The target is the bacterial toxin RelE: MYELILSPDAEKALSKLQRSDRKLFKQIASAIDQLAGDPFLGKPLVENLKGFHSYRVRDYRILYEIENKFLRVLILQIQHRKEVYR

The starting binder is a nanobody, numbered sequentially along its chain: QVQLQESGGGLVQAGGSLRLSCAASGNVGILLLMGWYRQAPGKEREFVASIRLSGKAYYADSVKGRFTISRDNAKNTVYLQMNSLKPEDTAVYYCAVSRSLSYNRDGGFDYWGQGTQVTVSS

Here is the predicted structure of the unmutated complex.
Amino acid sequence: MYELILSPDAEKALSKLQRSDRKLFKQIASAIDQLAGDPFLGKPLVENLKGFHSYRVRDYRILYEIENKFLRVLILQIQHRKEVYR
Amino acid sequence: QVQLQESGGGLVQAGGSLRLSCAASGNVGILLLMGWYRQAPGKEREFVASIRLSGKAYYADSVKGRFTISRDNAKNTVYLQMNSLKPEDTAVYYCAVSRSLSYNRDGGFDYWGQGTQVTVSS
């Protein structure tokens, strides 16, 4: 099992969700627990984001980094997935 | 800095119930882990219960089925409902919280309350 740490940006995002969307907050909290148990559930990213992972929860994604040497997961961003229509 | 304020301790007869509360204030952030420990006179501090941000709870074997931990994330408050109390539950109960989630047995808690006395008479 991995130690879990939130960045300041991730903390701010969770605080906003806690106030604005309780159901989504619970879903993201559950996803974070799952990632602490198995951080390889998320999709590894490529190119300029190589070394990071992404895990999708509804219209949001959790951007994170695995420090496997230290058994640690750093939750970096929790952000709305932009929908691009073109 | 996070400050913790416990309440709800007291004297109760065996078989009775108490509800402990602990409110976190200050620069709280998001508390990934909240929990309760206890220490009886002459004994080491021991784990009682913990609860993750998701609401998932863990209990010491000695309290399973009798104690229930819960949290109110909007109030940054953790509760311990203690039913079917026994004299061996007599201890000072400490609230603890962490902004990180650790899986070691000491929990990796960052902040600790001052404790509240629970006394169960036979």
């Amino acid at each position: 099992m991995y130690e879990l740490i939130l960045s300041p940006d991730a903390e701010k995002a969770l605080s906003k969700l806690q106030r604005s969307d309780r159901k989504l907050f619970k879903q993201i909290a559950s996803a974070i627990d799952q990632l602490a148990g198995d951080p390889f559930l998320g999709k590894p990213l490529v190119e300029n984001l190589k070394g990071f992972h992404s895990y999708r929860v509804r219209d949001y994604r959790i951007l994170y980094e695995i420090e496997n040497k230290f058994l640690r997961v750093l939750i970096l961003q929790i952000q709305h997935r932009k929908e691009v229509y073109r | 800095q996070v400050q913790l304020q416990e309440s709800g301790g007291g004297l109760v007869q065996a078989g009775g119930s108490l509800r402990l509360s602990c409110a976190a204030s200050g620069n709280v952030g998001i508390l990934l882990l909240m929990g309760w420990y206890r220490q009886a006179p002459g004994k080491e501090r021991e784990f009682v219960a913990s609860i993750r941000l998701s609401g998932k709870a863990y209990y010491a074997d000695s309290v399973k089925g009798r104690f229930t931990i819960s949290r109110d994330n909007a109030k940054n408050t953790v509760y311990l409902q203690m039913n079917s109390l026994k004299p061996e539950d007599t201890a000072v109960y400490y609230c603890a919280v962490s902004r990180s989630l650790s899986y070691n047995r000491d929990g990796g808690f960052d902040y600790w309350g001052q404790g509240t006395q629970v006394t169960v008479s036979s």

All structures and outcomes here come from a structure prediction model, and none has been tested experimentally.

Trial 1. What happens when the binder takes I30Y in CDR1 and S54D in CDR2?

Result: The design ranks lower. Binder I30 rested against the target's L6, E11 and L14, while binder S54 touched target A29 and hydrogen-bonded to target D33. The variant has no reliable pose, so its contacts are unknown. Tyrosine may be too bulky, or aspartate may repel D33.

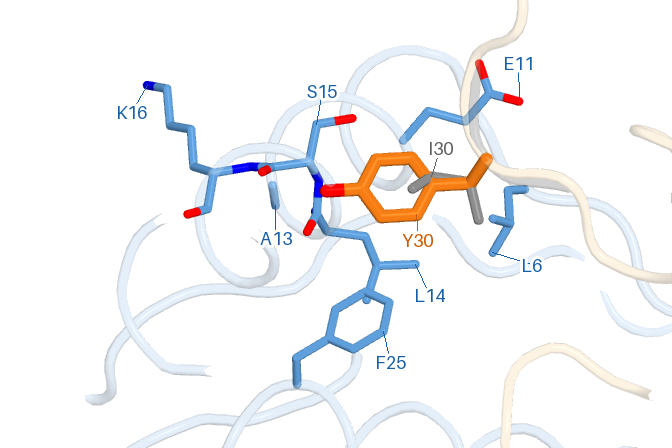
I30Y overlaid on the earlier pose, with the old side chain gray, the new one orange and target residues, including L6, E11 and L14, blue. Each close-up shows one of several predicted models, with close polar atoms joined by dashes; the description keeps to bonds found in a majority of the models.

Trial 2. How does the binder fare with S54N and the CDR3 mutation Y103W?

Result: Predicted binding is reduced. These mutations enlarge the serine bonded to target D33 and the ring lying against target M1 and Y2. Either could disturb the fit, but the model cannot place the variant with confidence.

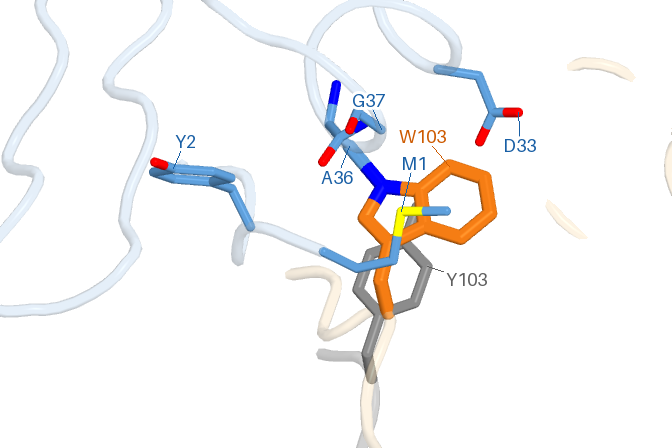
Y103W with target M1, Y2, D33 and A36.

Trial 3. What does Y103S do by itself?

Result: Predicted binding is essentially unchanged, and the starting design remains the baseline. Serine removes the ring that met target M1 and Y2. The new pose is uncertain, but the outcome suggests that the ring contributes little overall.

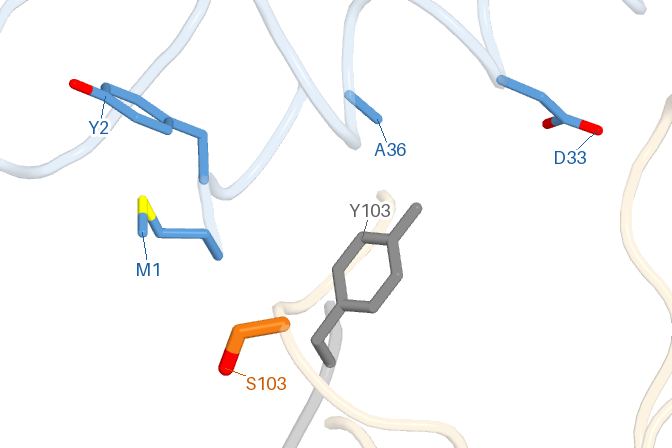
Y103S with target M1 and Y2.

Trial 4. What is the effect of R99H in CDR3?

Result: The mutation is predicted to weaken binding. Binder R99 only grazed target E11, and no dependable pose emerges with histidine. A shorter, mostly neutral side chain might lose some attraction to that acidic residue, though so slight a contact explains little.

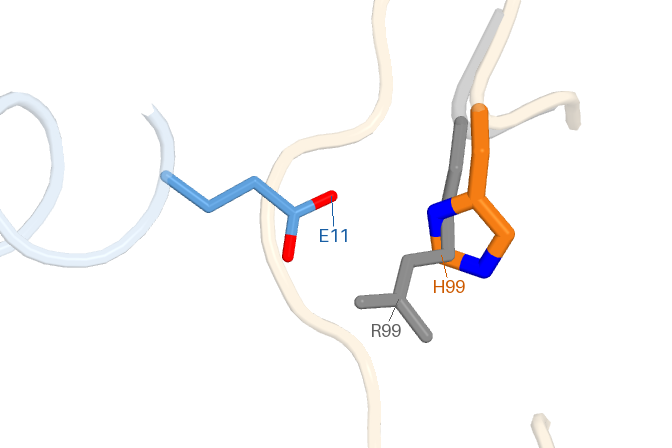
R99H with target E11.

Trial 5. How does the interface respond to L101F in CDR3?

Result: The design ranks lower. The backbone of binder L101 hydrogen-bonded to the backbone of L4, in a target strand. Phenylalanine could make the same bond, so its rigid ring may be the difficulty, but the variant's placement is too uncertain to tell.

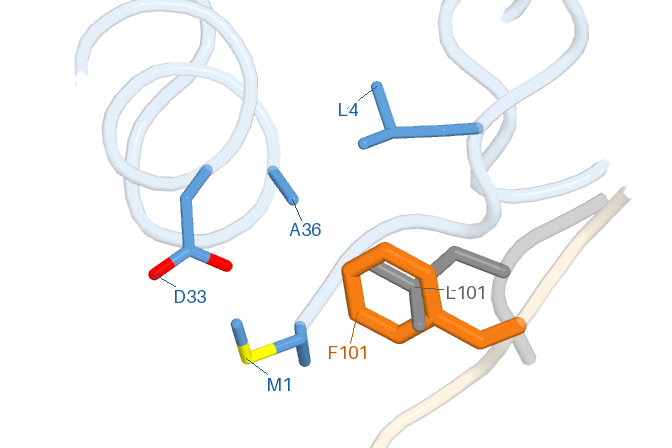
L101F with target M1, L4, D33 and A36.

Trial 6. What follows from the neighbouring CDR3 mutations Y103D and N104G?

Result: The modelled interface improves greatly, and this design becomes the baseline. Binder D103 merely brushes target M1, where tyrosine lay against both M1 and Y2, and binder L101 now settles against M1. Position 104 has no lasting target contact before or after. Aspartate and glycine both suit turns and may let the loop sit better, though their shares cannot be separated.

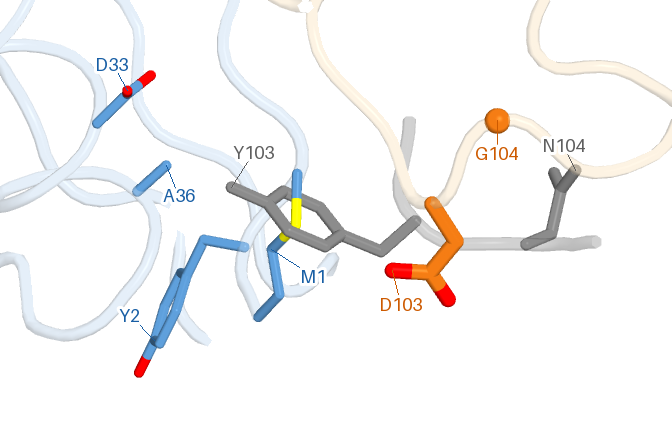
Y103D and N104G with target M1 and Y2.

Trial 7. What does D106T, further along CDR3, do?

Result: It is predicted to boost binding greatly and is carried forward. Neither side chain keeps contact with the target, yet binder I30 gains a backbone hydrogen bond to target E11. The effect seems indirect, perhaps through loop shape or the loss of a negative charge.

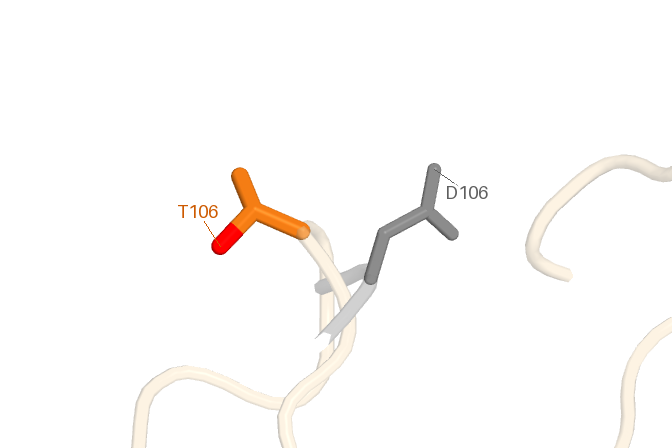
D106T, with the old binder overlaid on the new pose and no target residue near enough to draw.

Trial 8. How do S100D and L101W in CDR3 compare with the baseline?

Result: The design ranks far lower and has no trustworthy pose. Binder S100 lightly touched the target strand at E3, L4 and I5, while binder L101 met M1 and paired backbones with L4. Aspartate could repel E3, and tryptophan could crowd the pairing.

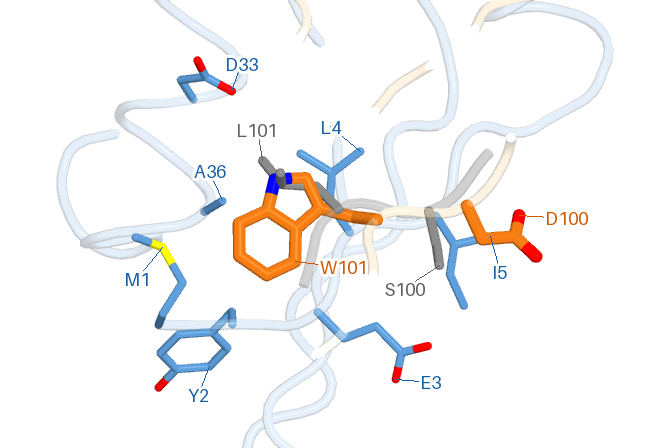
S100D and L101W with target M1, E3, L4 and I5.

Trial 9. What happens with R52Y in CDR2?

Result: Predicted binding is sharply reduced. Binder R52 lay against target M1 and formed a salt bridge with target D33. The variant cannot be placed reliably, but uncharged tyrosine cannot make that bridge, which is a likely reason for the drop.

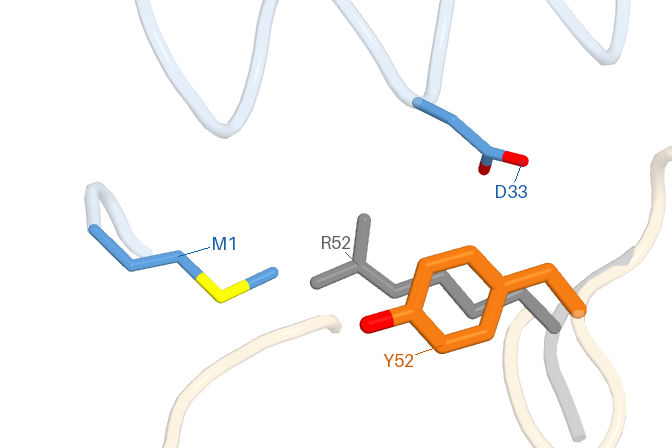
R52Y with target M1 and D33.

Trial 10. What comes of Y58D in CDR2 together with S102R in CDR3?

Result: Predicted binding is improved, and both mutations join the baseline. Binder S102 only skimmed target M1, whereas arginine lies along target E3 and forms a salt bridge with it. Binder S100 also closes against E3. The new charge pair is a plausible cause, but Y58D may contribute despite having no persistent target contact.

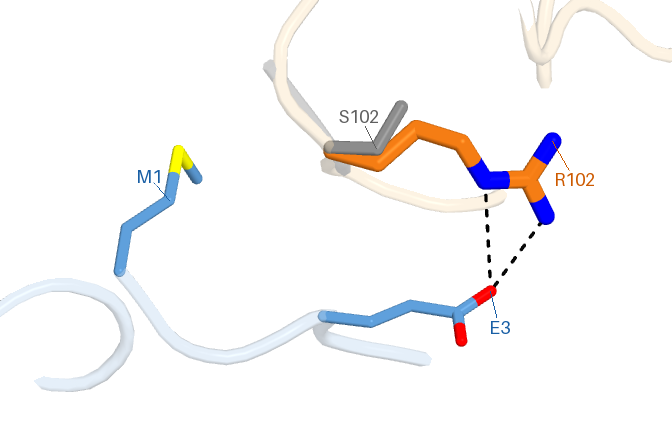
S102R with target M1 and E3.

Trial 11. How does the binder respond to I30V and L101G?

Result: The modelled interface deteriorates markedly. Binder V30 keeps target L6, E11 and L14 and the backbone bond to E11, but no longer reaches S15. Binder G101 still pairs with target L4 but loses M1. Both side chains shrink, and a new contact between binder L32 and target L4 apparently cannot make up for the lost packing.

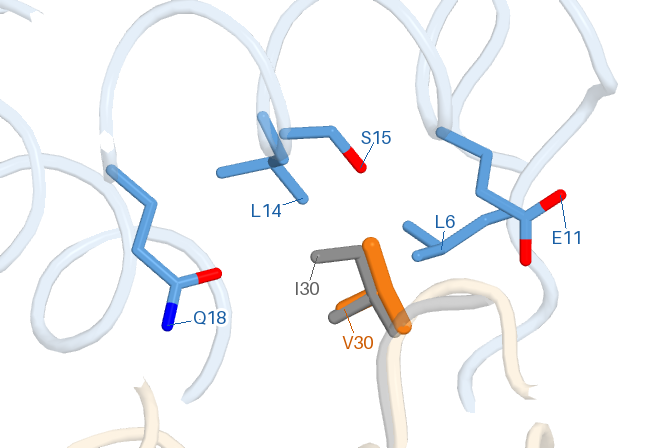
I30V with target L6, E11, L14 and S15.

Trial 12. What do S100V and R102G do together?

Result: The design ranks about level with the baseline, which stays in place. Glycine gives up the salt bridge to target E3 and scarcely touches M1 and E3. Valine, well suited to strands, contacts target I5 as well as E3. Binder L32 and L101 gain contact with target L4, and binder framework residue N73 with target F25. Added packing may offset the lost charge pair.

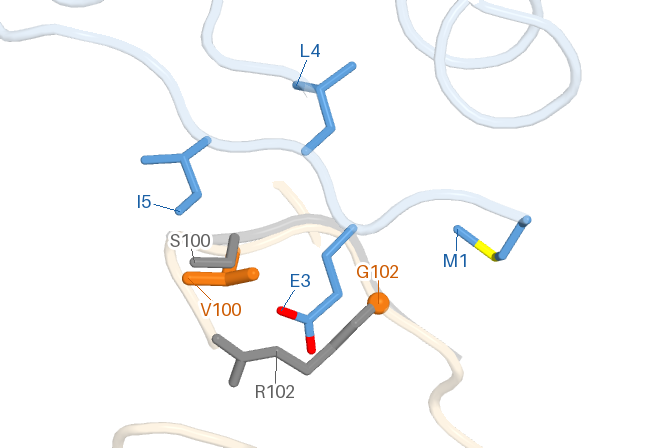
S100V and R102G with target M1, E3, L4 and I5.

Trial 13. What is the outcome of R99S with L101G?

Result: The pair is predicted to diminish binding greatly. Serine loses the arginine's faint contacts with target L4 and E11. Glycine keeps the backbone bond to L4 but leaves target M1, while binder L32 again picks up L4. Lost packing, lost positive charge or a looser loop could each play a part.

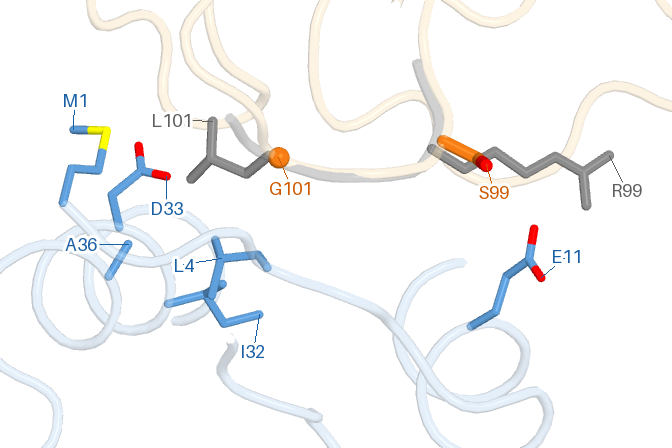
R99S and L101G with target M1, L4 and E11.

Trial 14. How does L32I in CDR1 fare alongside R102F?

Result: The design ranks much lower. Binder residue 32 contacts target L6 as either leucine or isoleucine. Phenylalanine loses the salt bridge to target E3 and only grazes M1. Binder S100 also leaves E3, and binder I30 loses its backbone bond to target E11. Trial 12 tolerated losing the bridge, so the aromatic ring, isoleucine's different branching or the lack of compensating contacts may matter here.

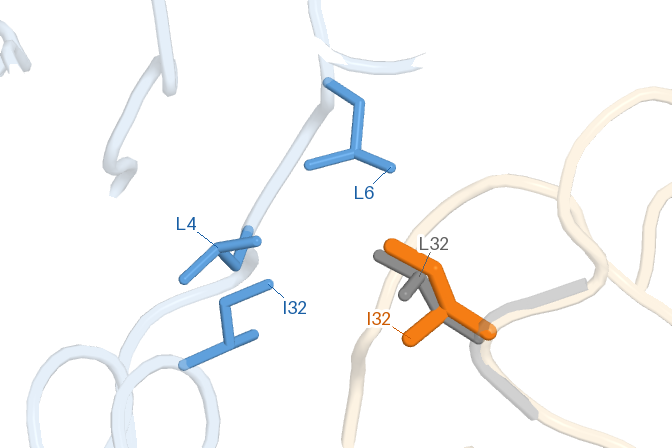
Binder L32I with the target's L4, L6 and I32.

Trial 15. What does L101G do alone?

Result: It is predicted to weaken binding. The backbone bond to target L4 survives and binder L32 gains contact with L4, but the packing on target M1 disappears. Leucine therefore seems useful for its side chain or for steadying the loop. The larger drops in trials 11 and 13 suggest that I30V and R99S add costs of their own, at least alongside G101.

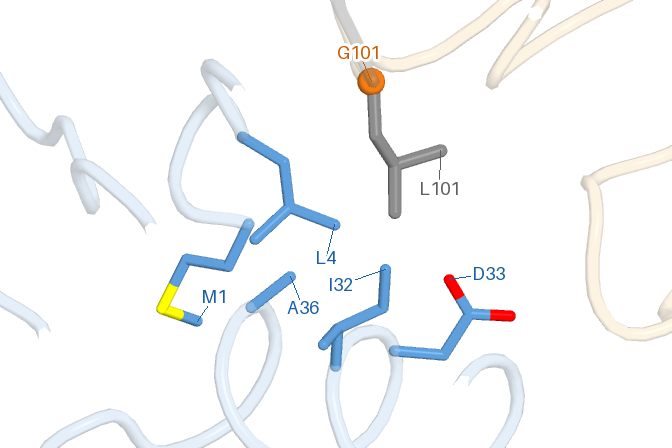
L101G with target M1 and L4.

Trial 16. What happens when L101G is paired with D103G?

Result: Predicted binding falls steeply. Neither glycine holds a target contact, so the light touch of binder D103 on target M1 goes too. The backbone bond to target L4 shifts from binder residue 101 to S100, and binder I30 loses its bond to target E11. Binder L32 and S54 gain contacts with target L4 and S30, respectively. With G104 close by, the loop may be too flexible to stay aligned.

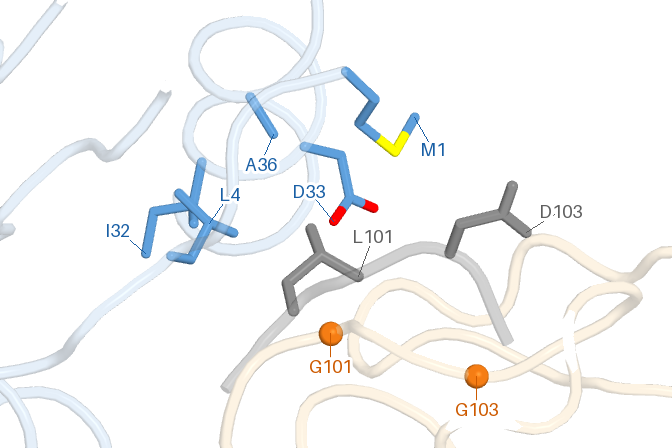
L101G and D103G with target M1 and L4.

Trial 17. What is the combined effect of R52Y and R99H?

Result: The design ranks far lower, with no well-defined pose. The mutations remove the binder arginine that bridged to target D33 and the one that brushed target L4 and E11. Each was unfavorable alone on an earlier baseline, consistent with a preference for positive charge near these acidic residues.

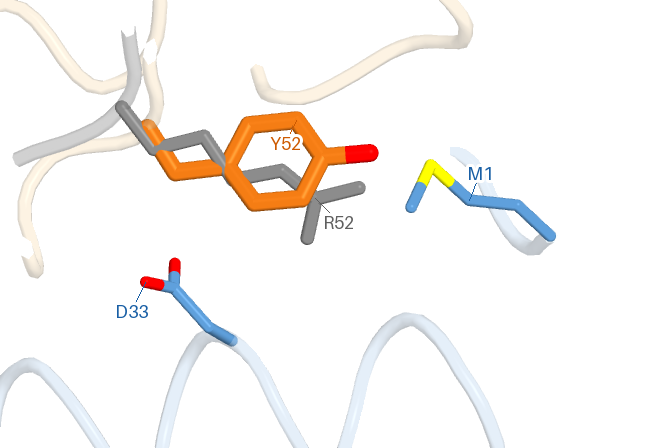
R52Y with target M1 and D33.

Trial 18. How do S54E and L101I affect the interface?

Result: The modelled interface deteriorates severely. Binder E54 touches target A29, S30 and D33, but replaces serine's hydrogen bond with a negative charge close to D33. Binder I101 keeps the backbone pairing and trades target M1 for target L4, I32 and A36, while binder S100 loses target E3. Charge repulsion is a likely cause, although the rearranged CDR3 packing may also count.

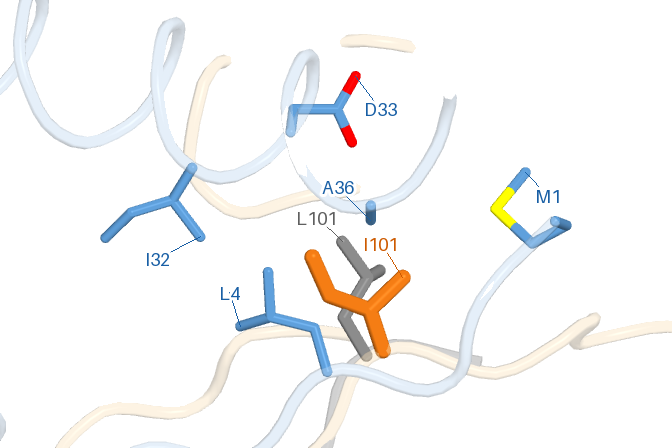
L101I with the target's M1, L4, I32 and A36.

Trial 19. What does L101G do in combination with D103N?

Result: Predicted binding is greatly reduced. Binder G101 keeps its backbone bond to target L4, but both mutated positions lose touch with target M1. Binder R52 gains contact with M1, and binder L32 with L4. The drop exceeds that of L101G alone, hinting that aspartate's charge helps in this loop, though its slight target contact does not explain how.

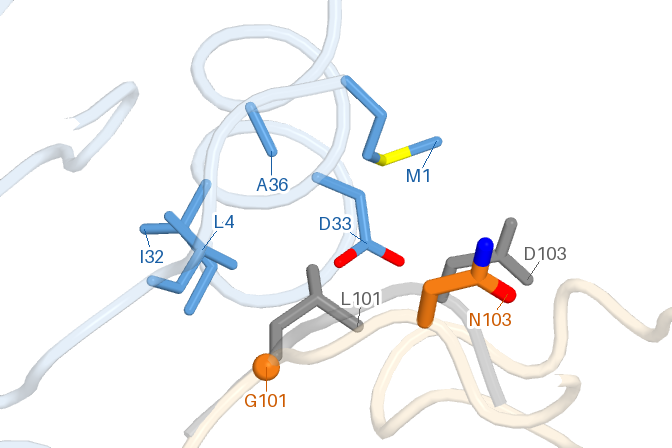
L101G and D103N with target M1 and L4.

The best design overall comes from trial 10 and carries Y58D, S102R, Y103D, N104G and D106T. It ranks far higher than the start, and its interface is predicted with confidence.

Its sequence is: QVQLQESGGGLVQAGGSLRLSCAASGNVGILLLMGWYRQAPGKEREFVASIRLSGKADYADSVKGRFTISRDNAKNTVYLQMNSLKPEDTAVYYCAVSRSLRDGRTGGFDYWGQGTQVTVSS

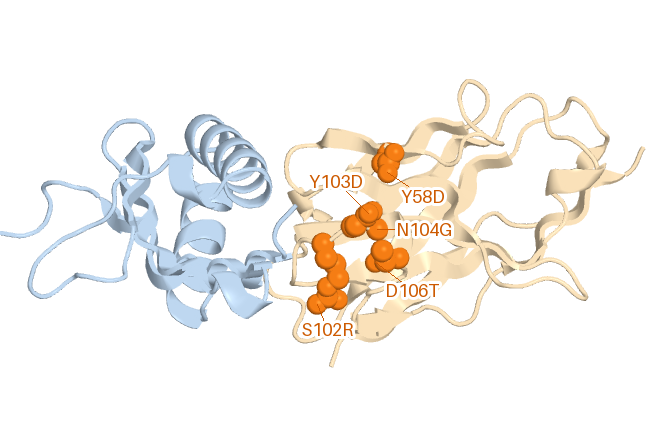
The whole final complex, with the target pale blue, the binder pale orange and side chains that differ from the start as orange spheres.

The predictions favor a binder that grips both RelE's first strand and its helices. Along the strand, binder residue 101 pairs backbones with target L4, and leucine, which also covers target M1, is the best side chain tried there. Target E3 is met by binder S100 and R102, although V100 with G102 does about as well. On the helices, binder I30 provides a hydrophobic side chain against target E11, L14, S15 and nearby L6, plus a backbone bond to E11. Target D33 is best served by positive R52 and the small hydrogen-bond donor S54. Binder L32 on target L6, L53 on F25 and A29, and the N73 backbone bond to Q18 complete the interface, though none of these was changed alone.

The predictions also favor keeping R99 and using D103, G104 and T106, so CDR3 residues that hardly meet the target deserve attention. They argue against glycine or an aromatic ring at binder position 101 and against losing the charge at 52. Acidic side chains facing target D33 or E3 also look worth avoiding, although that evidence comes only from paired mutations.